Antibody Fv variants against ribosomal protein L7Ae/L30e/S12e/Gadd45

The starting design is an antibody Fv modelled against ribosomal protein L7Ae/L30e/S12e/Gadd45 from Bacillota. VH sits mainly over two helix ends and the loops that follow them, while VL covers the neighboring strands. All structures and outcomes here come from computation, so they are plausible predictions that no experiment has checked.

Target: MSLSKLKKASQTAIGVNESLKAVEEGAAKMVFIAQDADDHIVEPLKQKCNELQLDIKYVTTMKELGQAAGIEVNATSACIID

Starting design: VH: QVQLQESGPGLVKPSETLSLTCTVSGFPVSLGVWHWVRQAPGKGLEWLGVIYTTGRTLYNTPFTSRLTISVDTSKNQFSLKLSSVTAADTAVYYCARGASNYFSHWGQGTLVTVSS VL: EIVLTQSPDFQSVTPKEKVTITCRASQSDVHSIHWYQQKPDQSPKLLIKHDDELVSGIPSRFSGSGSGTDFTLTINSLEAEDAATYYCQQDKFERVTFGQGTKLEIK

Co-folded model of the target and the binder:
Amino acid sequence: MSLSKLKKASQTAIGVNESLKAVEEGAAKMVFIAQDADDHIVEPLKQKCNELQLDIKYVTTMKELGQAAGIEVNATSACIID
Amino acid sequence: QVQLQESGPGLVKPSETLSLTCTVSGFPVSLGVWHWVRQAPGKGLEWLGVIYTTGRTLYNTPFTSRLTISVDTSKNQFSLKLSSVTAADTAVYYCARGASNYFSHWGQGTLVTVSS
Amino acid sequence: EIVLTQSPDFQSVTPKEKVTITCRASQSDVHSIHWYQQKPDQSPKLLIKHDDELVSGIPSRFSGSGSGTDFTLTINSLEAEDAATYYCQQDKFERVTFGQGTKLEIK
Repeated sequence: MSLSKLKKASQTAIGVNESLKAVEEGAAKMVFIAQDADDHIVEPLKQKCNELQLDIKYVTTMKELGQAAGIEVNATSACIID
Repeated sequence: QVQLQESGPGLVKPSETLSLTCTVSGFPVSLGVWHWVRQAPGKGLEWLGVIYTTGRTLYNTPFTSRLTISVDTSKNQFSLKLSSVTAADTAVYYCARGASNYFSHWGQGTLVTVSS
Repeated sequence: EIVLTQSPDFQSVTPKEKVTITCRASQSDVHSIHWYQQKPDQSPKLLIKHDDELVSGIPSRFSGSGSGTDFTLTINSLEAEDAATYYCQQDKFERVTFGQGTKLEIK
């Protein structure tokens, strides 16, 4: 659904820590979380998005998310900045 | 439930500074990304600028020398100052919440007329 | 700067008909298009975000589509209360621009 936008993005944040930073700064346009990621790893990002009333796009697997983000490893989360 | 309300003078003299405040209810102003948008009578929407949670601002190009957006966390408000106004600045001014750069919440709008 | 050009500027429409409004971006690298409805003397109301995502509480007769430079807002079966001005908005490069608007009136 929105993964093609992630593939085409000119600027992204990958992983929970970089995604949290982008979200807290207000720079995140679209936030992705893999459904098979460990809950305790992604929970801080989910809570911040809820606090800020930001929608999360869920992706079935970390493998799919990593591939869409243009990396050769799994990704727990990512966001589009630009 | 997030609510936004603009306030300020409805009449401003040419060459003076237009000053507006947006009061935010139901959400901490420090956690939001806040925009000003205006609409001249009978015309379309014109984006003026944004202030991010870090305090960083970005202004639409024609306004970079005249526009200031700021936040007052103690009053849960953000504000607009537009200097050196002319009749072309007559418009309805909206404050808006722009998470992810679309505008989910808008104030009711306030008409500001620039006239002698 | 990305310029958004809407078509038509104005349309007189009959209830129950399908209405299509287009938004063309001057550059093909826009991230997303969002759509707003504005009735006289009211603030804009968000209808569609991210090209095609219907906002909660908006009637299902509204839909969005498009990609690249060409985006469309569709009202599948027009209701009288849909008479309004409609705006598209892009969000690339942090700077926001709006289309010039499309005014729909009831015949």

Numbering runs sequentially along each chain and follows no antibody scheme. VH Phe27 and Leu31 rest against target Leu52, whose backbone takes a hydrogen bond from VH Arg97. VH Tyr52, Thr53 and Thr54 lie along target Glu24 to Gly26, and VH Ser100 meets target Lys29. VL Lys49, Asp51 and Glu53 form salt bridges with target Asp55, Lys5 and Lys57, respectively, and VL His50 leans on target Met30. CDR-L1 and CDR-L3 gather around target Lys29, Ile80 and Asp82. Each design is built on the best one so far, called the template, and compared with it.

Design 1. VH Y52I/S100T/Y102F with VL E94M is computed to be highly unfavorable. In the template, VH Tyr52 covers target Gly26 and VH Ser100 hydrogen-bonds to the backbone of target Lys29, while the other two edited residues only graze the target. The variant cannot be placed reliably, and no single edit can be blamed.

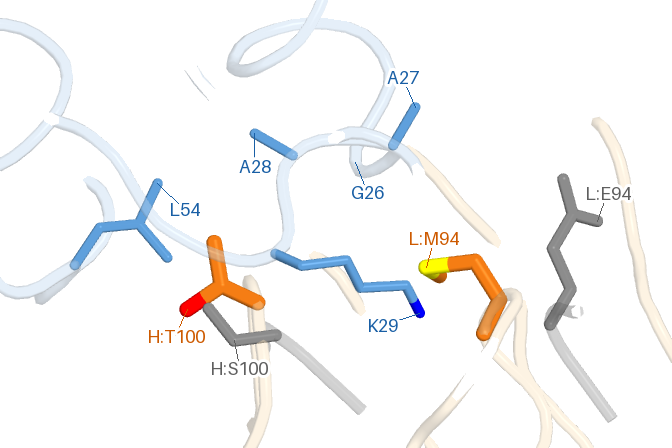
VH S100T and VL E94M near target Gly26, Ala28, Lys29 and Leu54, with old side chains in gray, new ones in orange and target residues in blue. The close-ups each come from a single predicted structure, whose polar contacts are dashed; only those that persist from model to model count as bonds in the text.

Design 2. With VH F27L/R97F/S100W and VL H50D, predicted affinity falls sharply. The edits replace two of the VH residues holding target Leu52, add a bulky ring beside target Lys29 and put an acid next to nonpolar target Met30. Any of these might be costly, but no dependable complex emerges to tell them apart.

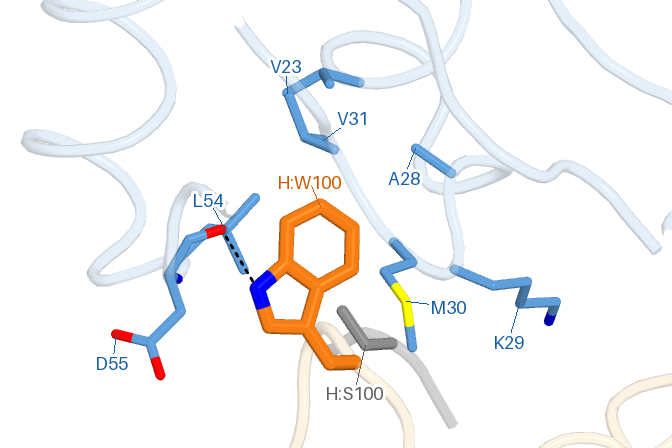
VH S100W with target Ala28, Lys29, Met30 and Leu54.

Design 3. VH Y102K is predicted to be severely damaging. This CDR-H3 tyrosine only brushes target Asp55. A lysine could in principle pair with that acid, yet the Fv finds no well-defined position. So marginal a contact does not explain the loss; the ring may instead support the loop or the pairing of VH with VL.

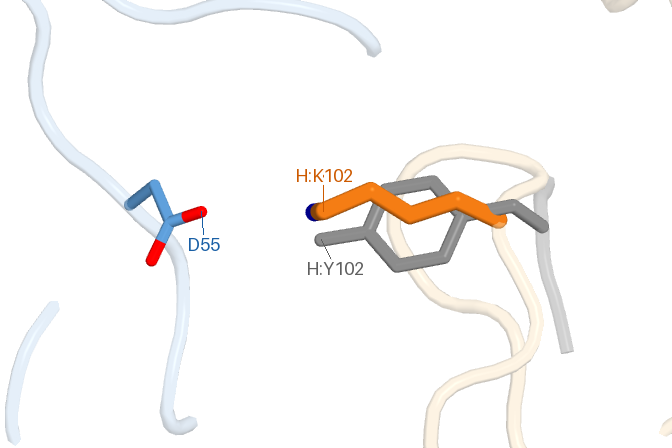
VH Y102K beside target Asp55.

Design 4. VL H50S is far inferior by the score. The histidine, in CDR-L2, lies against target Met30, and with serine the binding geometry becomes uncertain. Methionine often packs well against rings, so a likely reading is that serine is too small to cover this patch of strand.

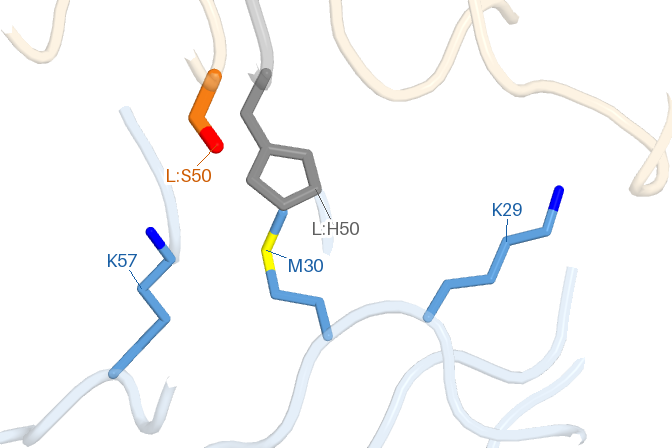
VL H50S with target Lys29, Met30 and Lys57.

Design 5. With VH T53P, predicted affinity rises sharply, and this design becomes the template. The CDR-H2 threonine's hydrogen bond to the backbone of target Glu24 gives way to proline packing against target Glu25. VH Val33 now reaches target Gly26, while VH Leu31 leaves target Glu51. Proline restricts the backbone, and its compact ring probably holds the loop in a shape that suits this helix end.

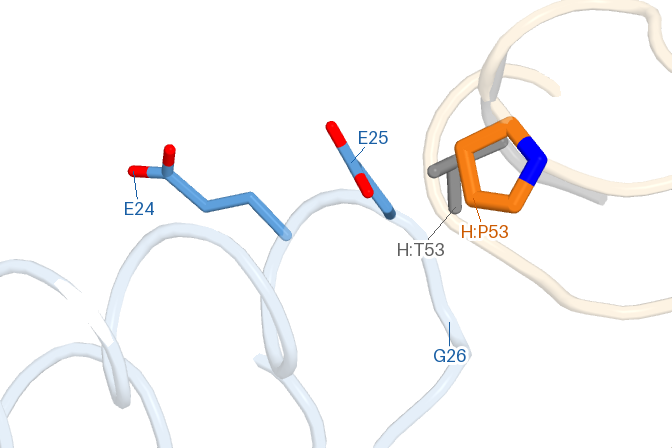
VH T53P with target Glu24, Glu25 and Gly26.

Design 6. The VH F27L variant is expected to be a weaker binder. Phenylalanine in CDR-H1 rests on target Leu52, whereas leucine keeps no lasting contact. VH Leu31, Val33 and Pro53 also lose packing, while VH Arg97 and Ala99 pick up target Gln53 and Leu54. The phenyl ring appears to help seat both CDR-H1 and CDR-H2.

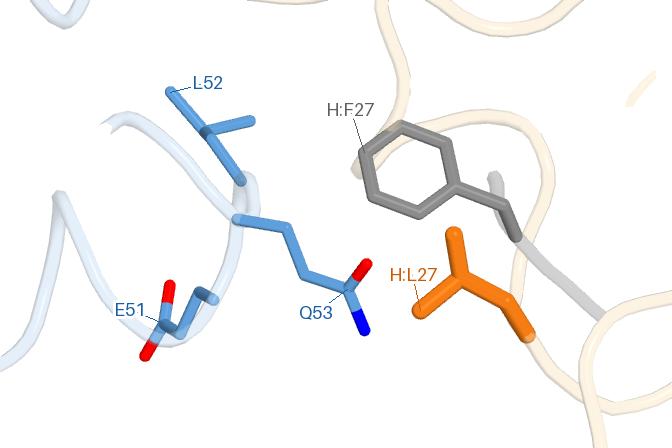
VH F27L near target Glu51, Leu52 and Gln53.

Design 7. VH P53L is computed to be unfavorable. Leucine touches target Leu52 in place of Glu25. VH Leu31 regains target Glu51 and VH Val33 loses target Gly26, reversing the shifts that came with proline. Nonpolar character alone does not seem to be what this position needs.

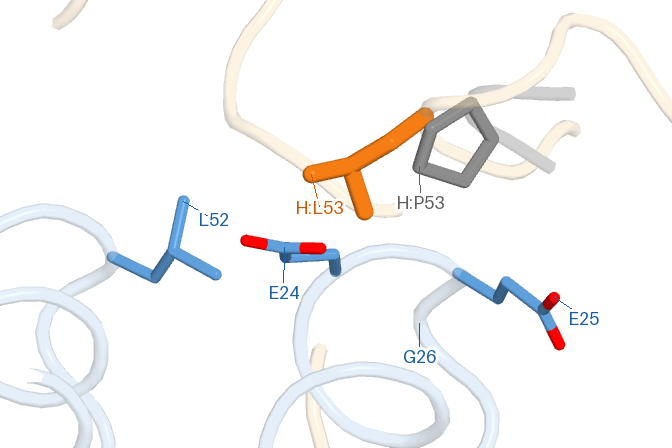
VH P53L with target Glu24, Glu25, Gly26 and Leu52.

Design 8. Predicted affinity falls with VH P53I. Isoleucine spreads across target Glu24, Glu25 and Gly26 and makes a main-chain hydrogen bond with Glu25. VH Leu31 again reaches target Glu51, but VH Tyr52 comes off target Gly26. Broader contact at one residue apparently does not replace the loop fit that proline provides.

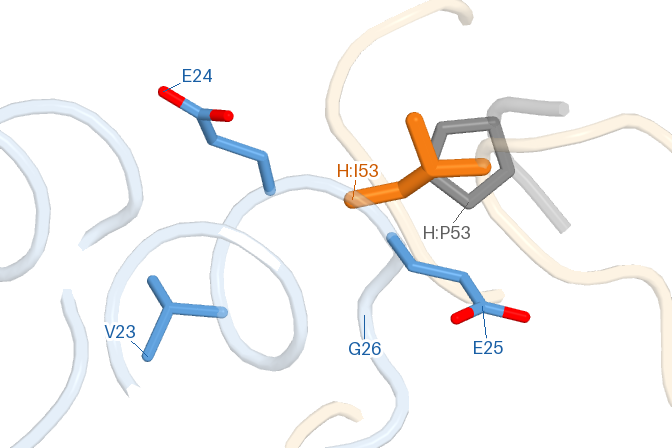
VH P53I along target Val23 to Gly26.

Design 9. The VH F27W variant is expected to be a much weaker binder. The larger ring lies on target Glu51 and Gln53 instead of Leu52, and the surrounding VH contacts rearrange just as in design 6. With a smaller and a larger side chain both faring worse, phenylalanine seems to match the space beside target Leu52.

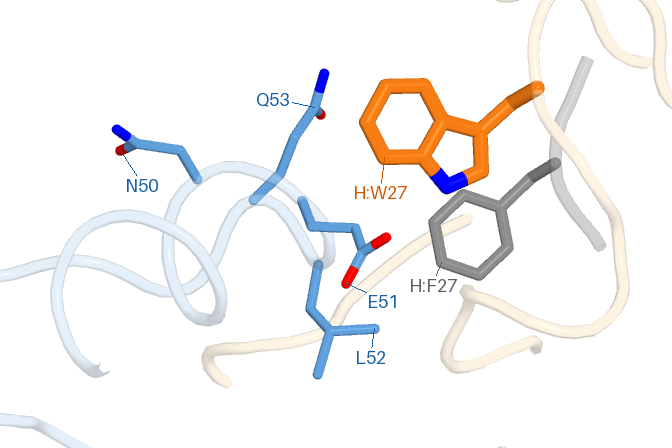
VH F27W along target Asn50 to Gln53.

Design 10. VH S100L is computed to be highly favorable and joins VH Pro53 in the template. Serine touches only target Lys29, whereas leucine extends from CDR-H3 to target Ala28, Lys29 and Leu54. VH Asn101 also settles against target Lys29, although VL Lys92 loses its hydrogen bond to target Ser10. The longer side chain probably fills space that serine leaves empty.

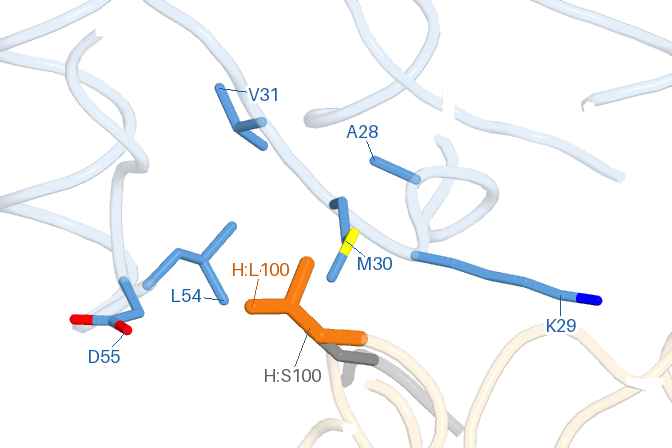
VH S100L among target Ala28, Lys29, Leu54 and Asp55.

Design 11. VH Y52H with VL K49N/K92Q/F93Q is far inferior by the score. The framework salt bridge from VL Lys49 to target Asp55 disappears. VL Gln93 keeps the backbone hydrogen bond to target Asp82 but not the one to Lys29, and VH Leu100 loses target Ala28. VH His52 still covers target Gly26, and VL position 92 stays peripheral. The lost charge pair is a plausible cause, but it is not tested alone.

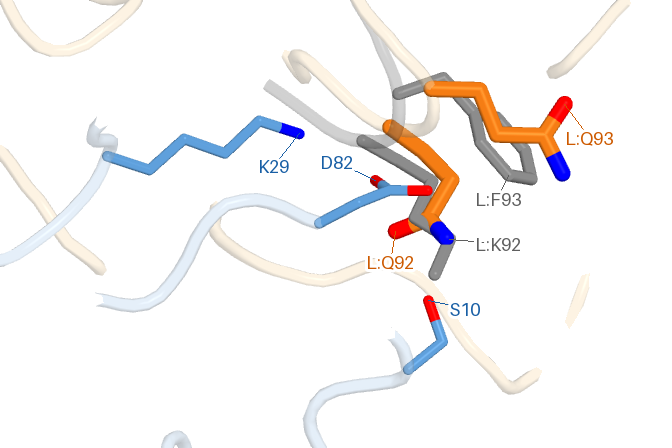
VL K92Q/F93Q with target Ser10, Lys29 and Asp82.

Design 12. VL H31L is predicted to be tolerated, with no clear gain or loss, and the template keeps histidine. The backbone hydrogen bond from this CDR-L1 position to target Lys5 survives. Leucine trades histidine's contacts with target Ala9 and Asp82 for packing against Lys29 and Ile80, apparently an even exchange.

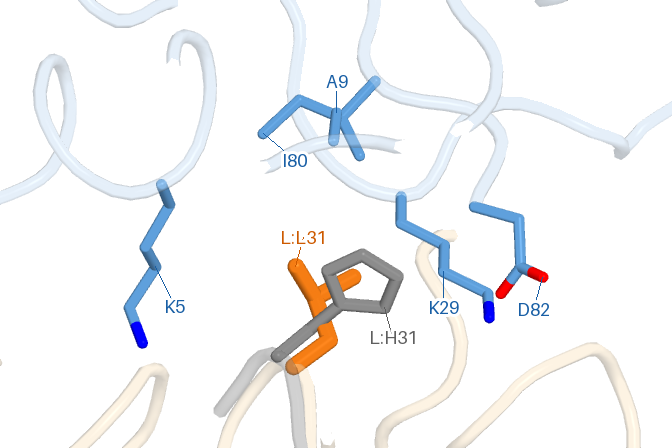
VL H31L with target Lys5, Ala9, Lys29, Ile80 and Asp82.

Design 13. With VL D51W, predicted affinity falls steeply. The CDR-L2 aspartate pairs with Lys5 on the target's first helix, and the tryptophan variant yields no trustworthy arrangement. Loss of the charge, the added bulk or both could be responsible.

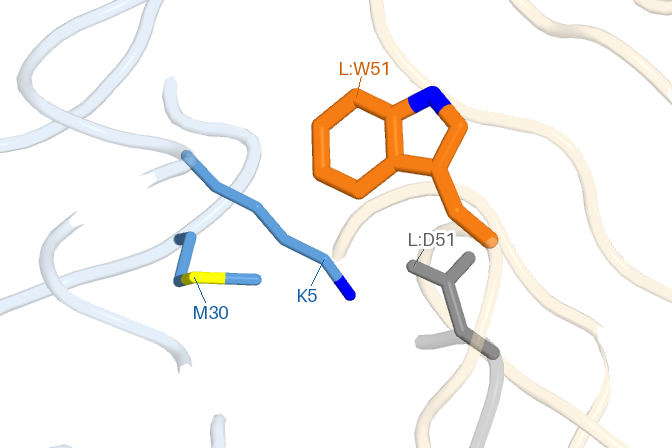
VL D51W near target Lys5 and Met30.

Design 14. VH P53H is predicted to be strongly damaging. Histidine still meets target Glu25, and it also contacts Glu24 and hydrogen-bonds to its backbone. VH Phe27 and Leu31 gain packing, but VH Val33 and Thr54 lose target Gly26 and Glu25, and VL Phe93 loses its backbone bond to target Lys29. Replacing proline with this larger ring seems to disturb the fit well beyond CDR-H2.

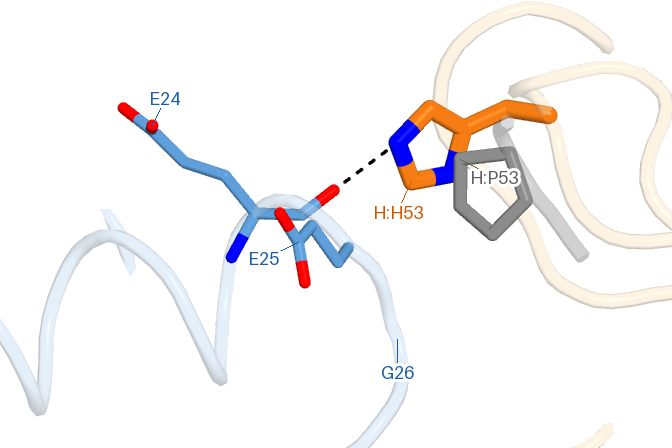
VH P53H beside target Glu24, Glu25 and Gly26.

Design 15. VH N101G with VL H31L/F93N/E94G is superior by the score, and all four edits enter the template. VH Gly101 largely withdraws from target Lys29, and the unedited VL Asp91 gains packing and a salt bridge with that lysine. VL Leu31 lies against target Lys5, Lys29 and Ile80, VL Asn93 retains only the backbone bond to target Asp82, and VL Gly94 is marginal. Smaller side chains may make room for the new charge pair. No edit can take the credit alone, and VL H31L by itself is neutral in design 12.

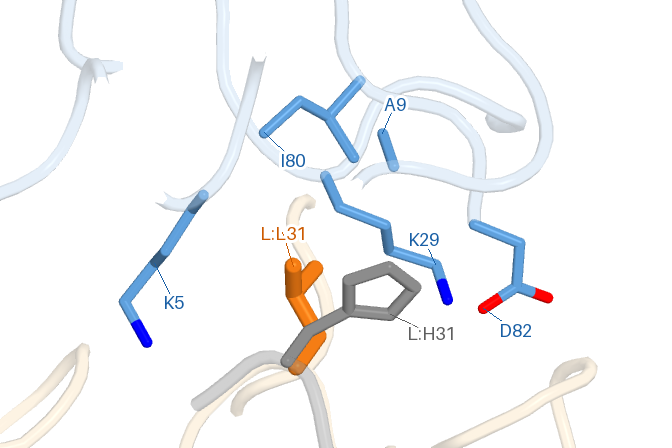
VL H31L among target Lys5, Lys29, Ile80 and Asp82.

Design 16. VH L100Q leaves predicted affinity about unchanged, and leucine stays in the template. Glutamine preserves the packing against target Lys29 and Leu54 and adds a hydrogen bond to the backbone of target Asp55, while VH Tyr52 loses target Gly26. Reaching this space appears to matter more than being strictly hydrophobic.

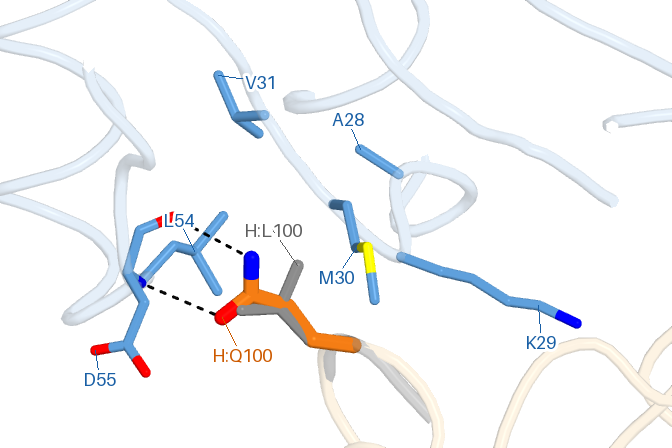
VH L100Q with target Lys29, Leu54 and Asp55.

Design 17. The VH P53K variant is expected to be a weaker binder. Proline in this template rests on target Glu25 and Gly26. Lysine lies along target Glu24 and Glu25 and hydrogen-bonds to the backbone of Val23 and Glu24, but forms no salt bridge with either acid. The flanking VH Tyr52 and Thr54 lose their packing, again suggesting that loop shape outweighs added polar contacts.

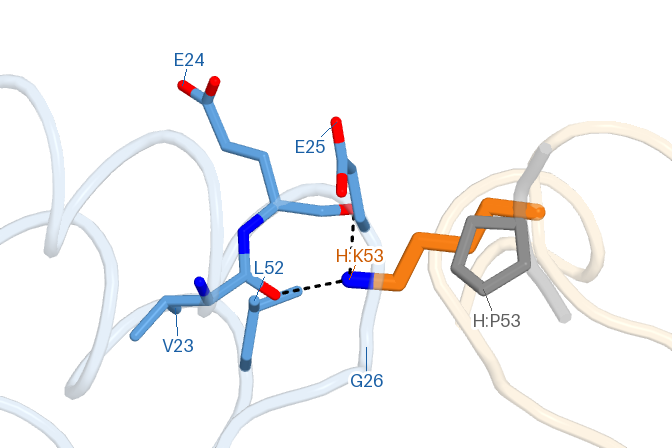
VH P53K near target Val23, Glu24, Glu25 and Gly26.

Design 18. VH P53Y/A99F with VL E53A/K92R is computed to be very unfavorable. VH Tyr53 leaves target Glu25 for Val23, Glu24 and Leu52 while keeping Gly26, and VH Phe99 gains packing against target Gln53 and Leu54. VL Arg92 preserves the salt bridge to target Asp82, but VL Ala53 gives up the one to target Lys57. VH Val33 and VL Asp91 lose packing as well. The missing proline and charge pair are both suspects, and their effects cannot be separated.

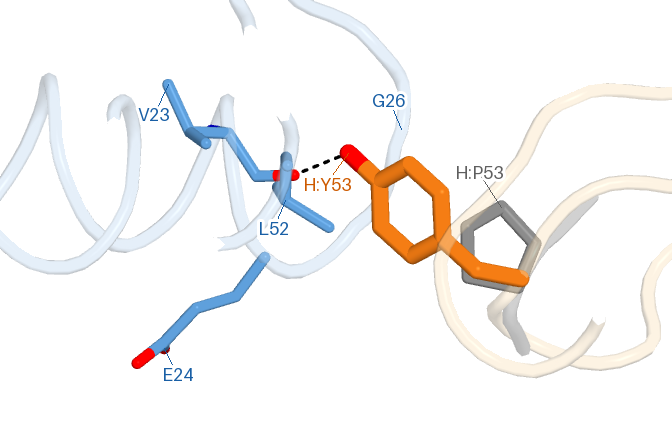
VH P53Y with target Val23, Glu24, Gly26 and Leu52, the old binder superimposed on the new pose.

The best of the series is design 15, which carries VH T53P/S100L/N101G and VL H31L/F93N/E94G. It is expected to be a much stronger binder than the starting design, and its interface is modelled with confidence.

Final design: VH: QVQLQESGPGLVKPSETLSLTCTVSGFPVSLGVWHWVRQAPGKGLEWLGVIYPTGRTLYNTPFTSRLTISVDTSKNQFSLKLSSVTAADTAVYYCARGALGYFSHWGQGTLVTVSS VL: EIVLTQSPDFQSVTPKEKVTITCRASQSDVLSIHWYQQKPDQSPKLLIKHDDELVSGIPSRFSGSGSGTDFTLTINSLEAEDAATYYCQQDKNGRVTFGQGTKLEIK

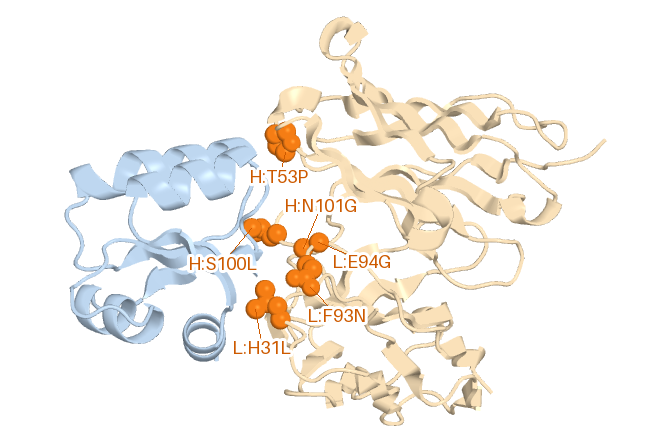
The whole final complex, with the target in pale blue, the binder in pale orange and side chains that differ from the start as orange spheres.

On VH, the predictions favor close fit to the target's helix ends and loops. Position 53 does best with proline against target Glu25 and Gly26. Position 100 needs enough length to reach both target Lys29 and Leu54, which leucine and glutamine provide about equally. Position 27 prefers phenylalanine on target Leu52, alongside VH Leu31 and the hydrogen bond from VH Arg97.

On VL, the predictions favor complementary charges around His50, whose ring covers target Met30. VL Asp51, Glu53 and Asp91 face target Lys5, Lys57 and Lys29, while VL Lys49 and Lys92 face target Asp55 and Asp82. Of these charged positions, only VL Asp51 is tested by a single edit. Small residues at VH 101 and VL 93 and 94 are favored as a group together with VL Leu31.

The predictions argue against shrinking VL His50, putting a bulky neutral ring at VL 51, resizing VH Phe27, or replacing VH Tyr102 with lysine, however peripheral it looks. They also argue against giving up VH Pro53 for extra hydrogen bonds or a larger side chain, since such local gains repeatedly come with lost packing nearby.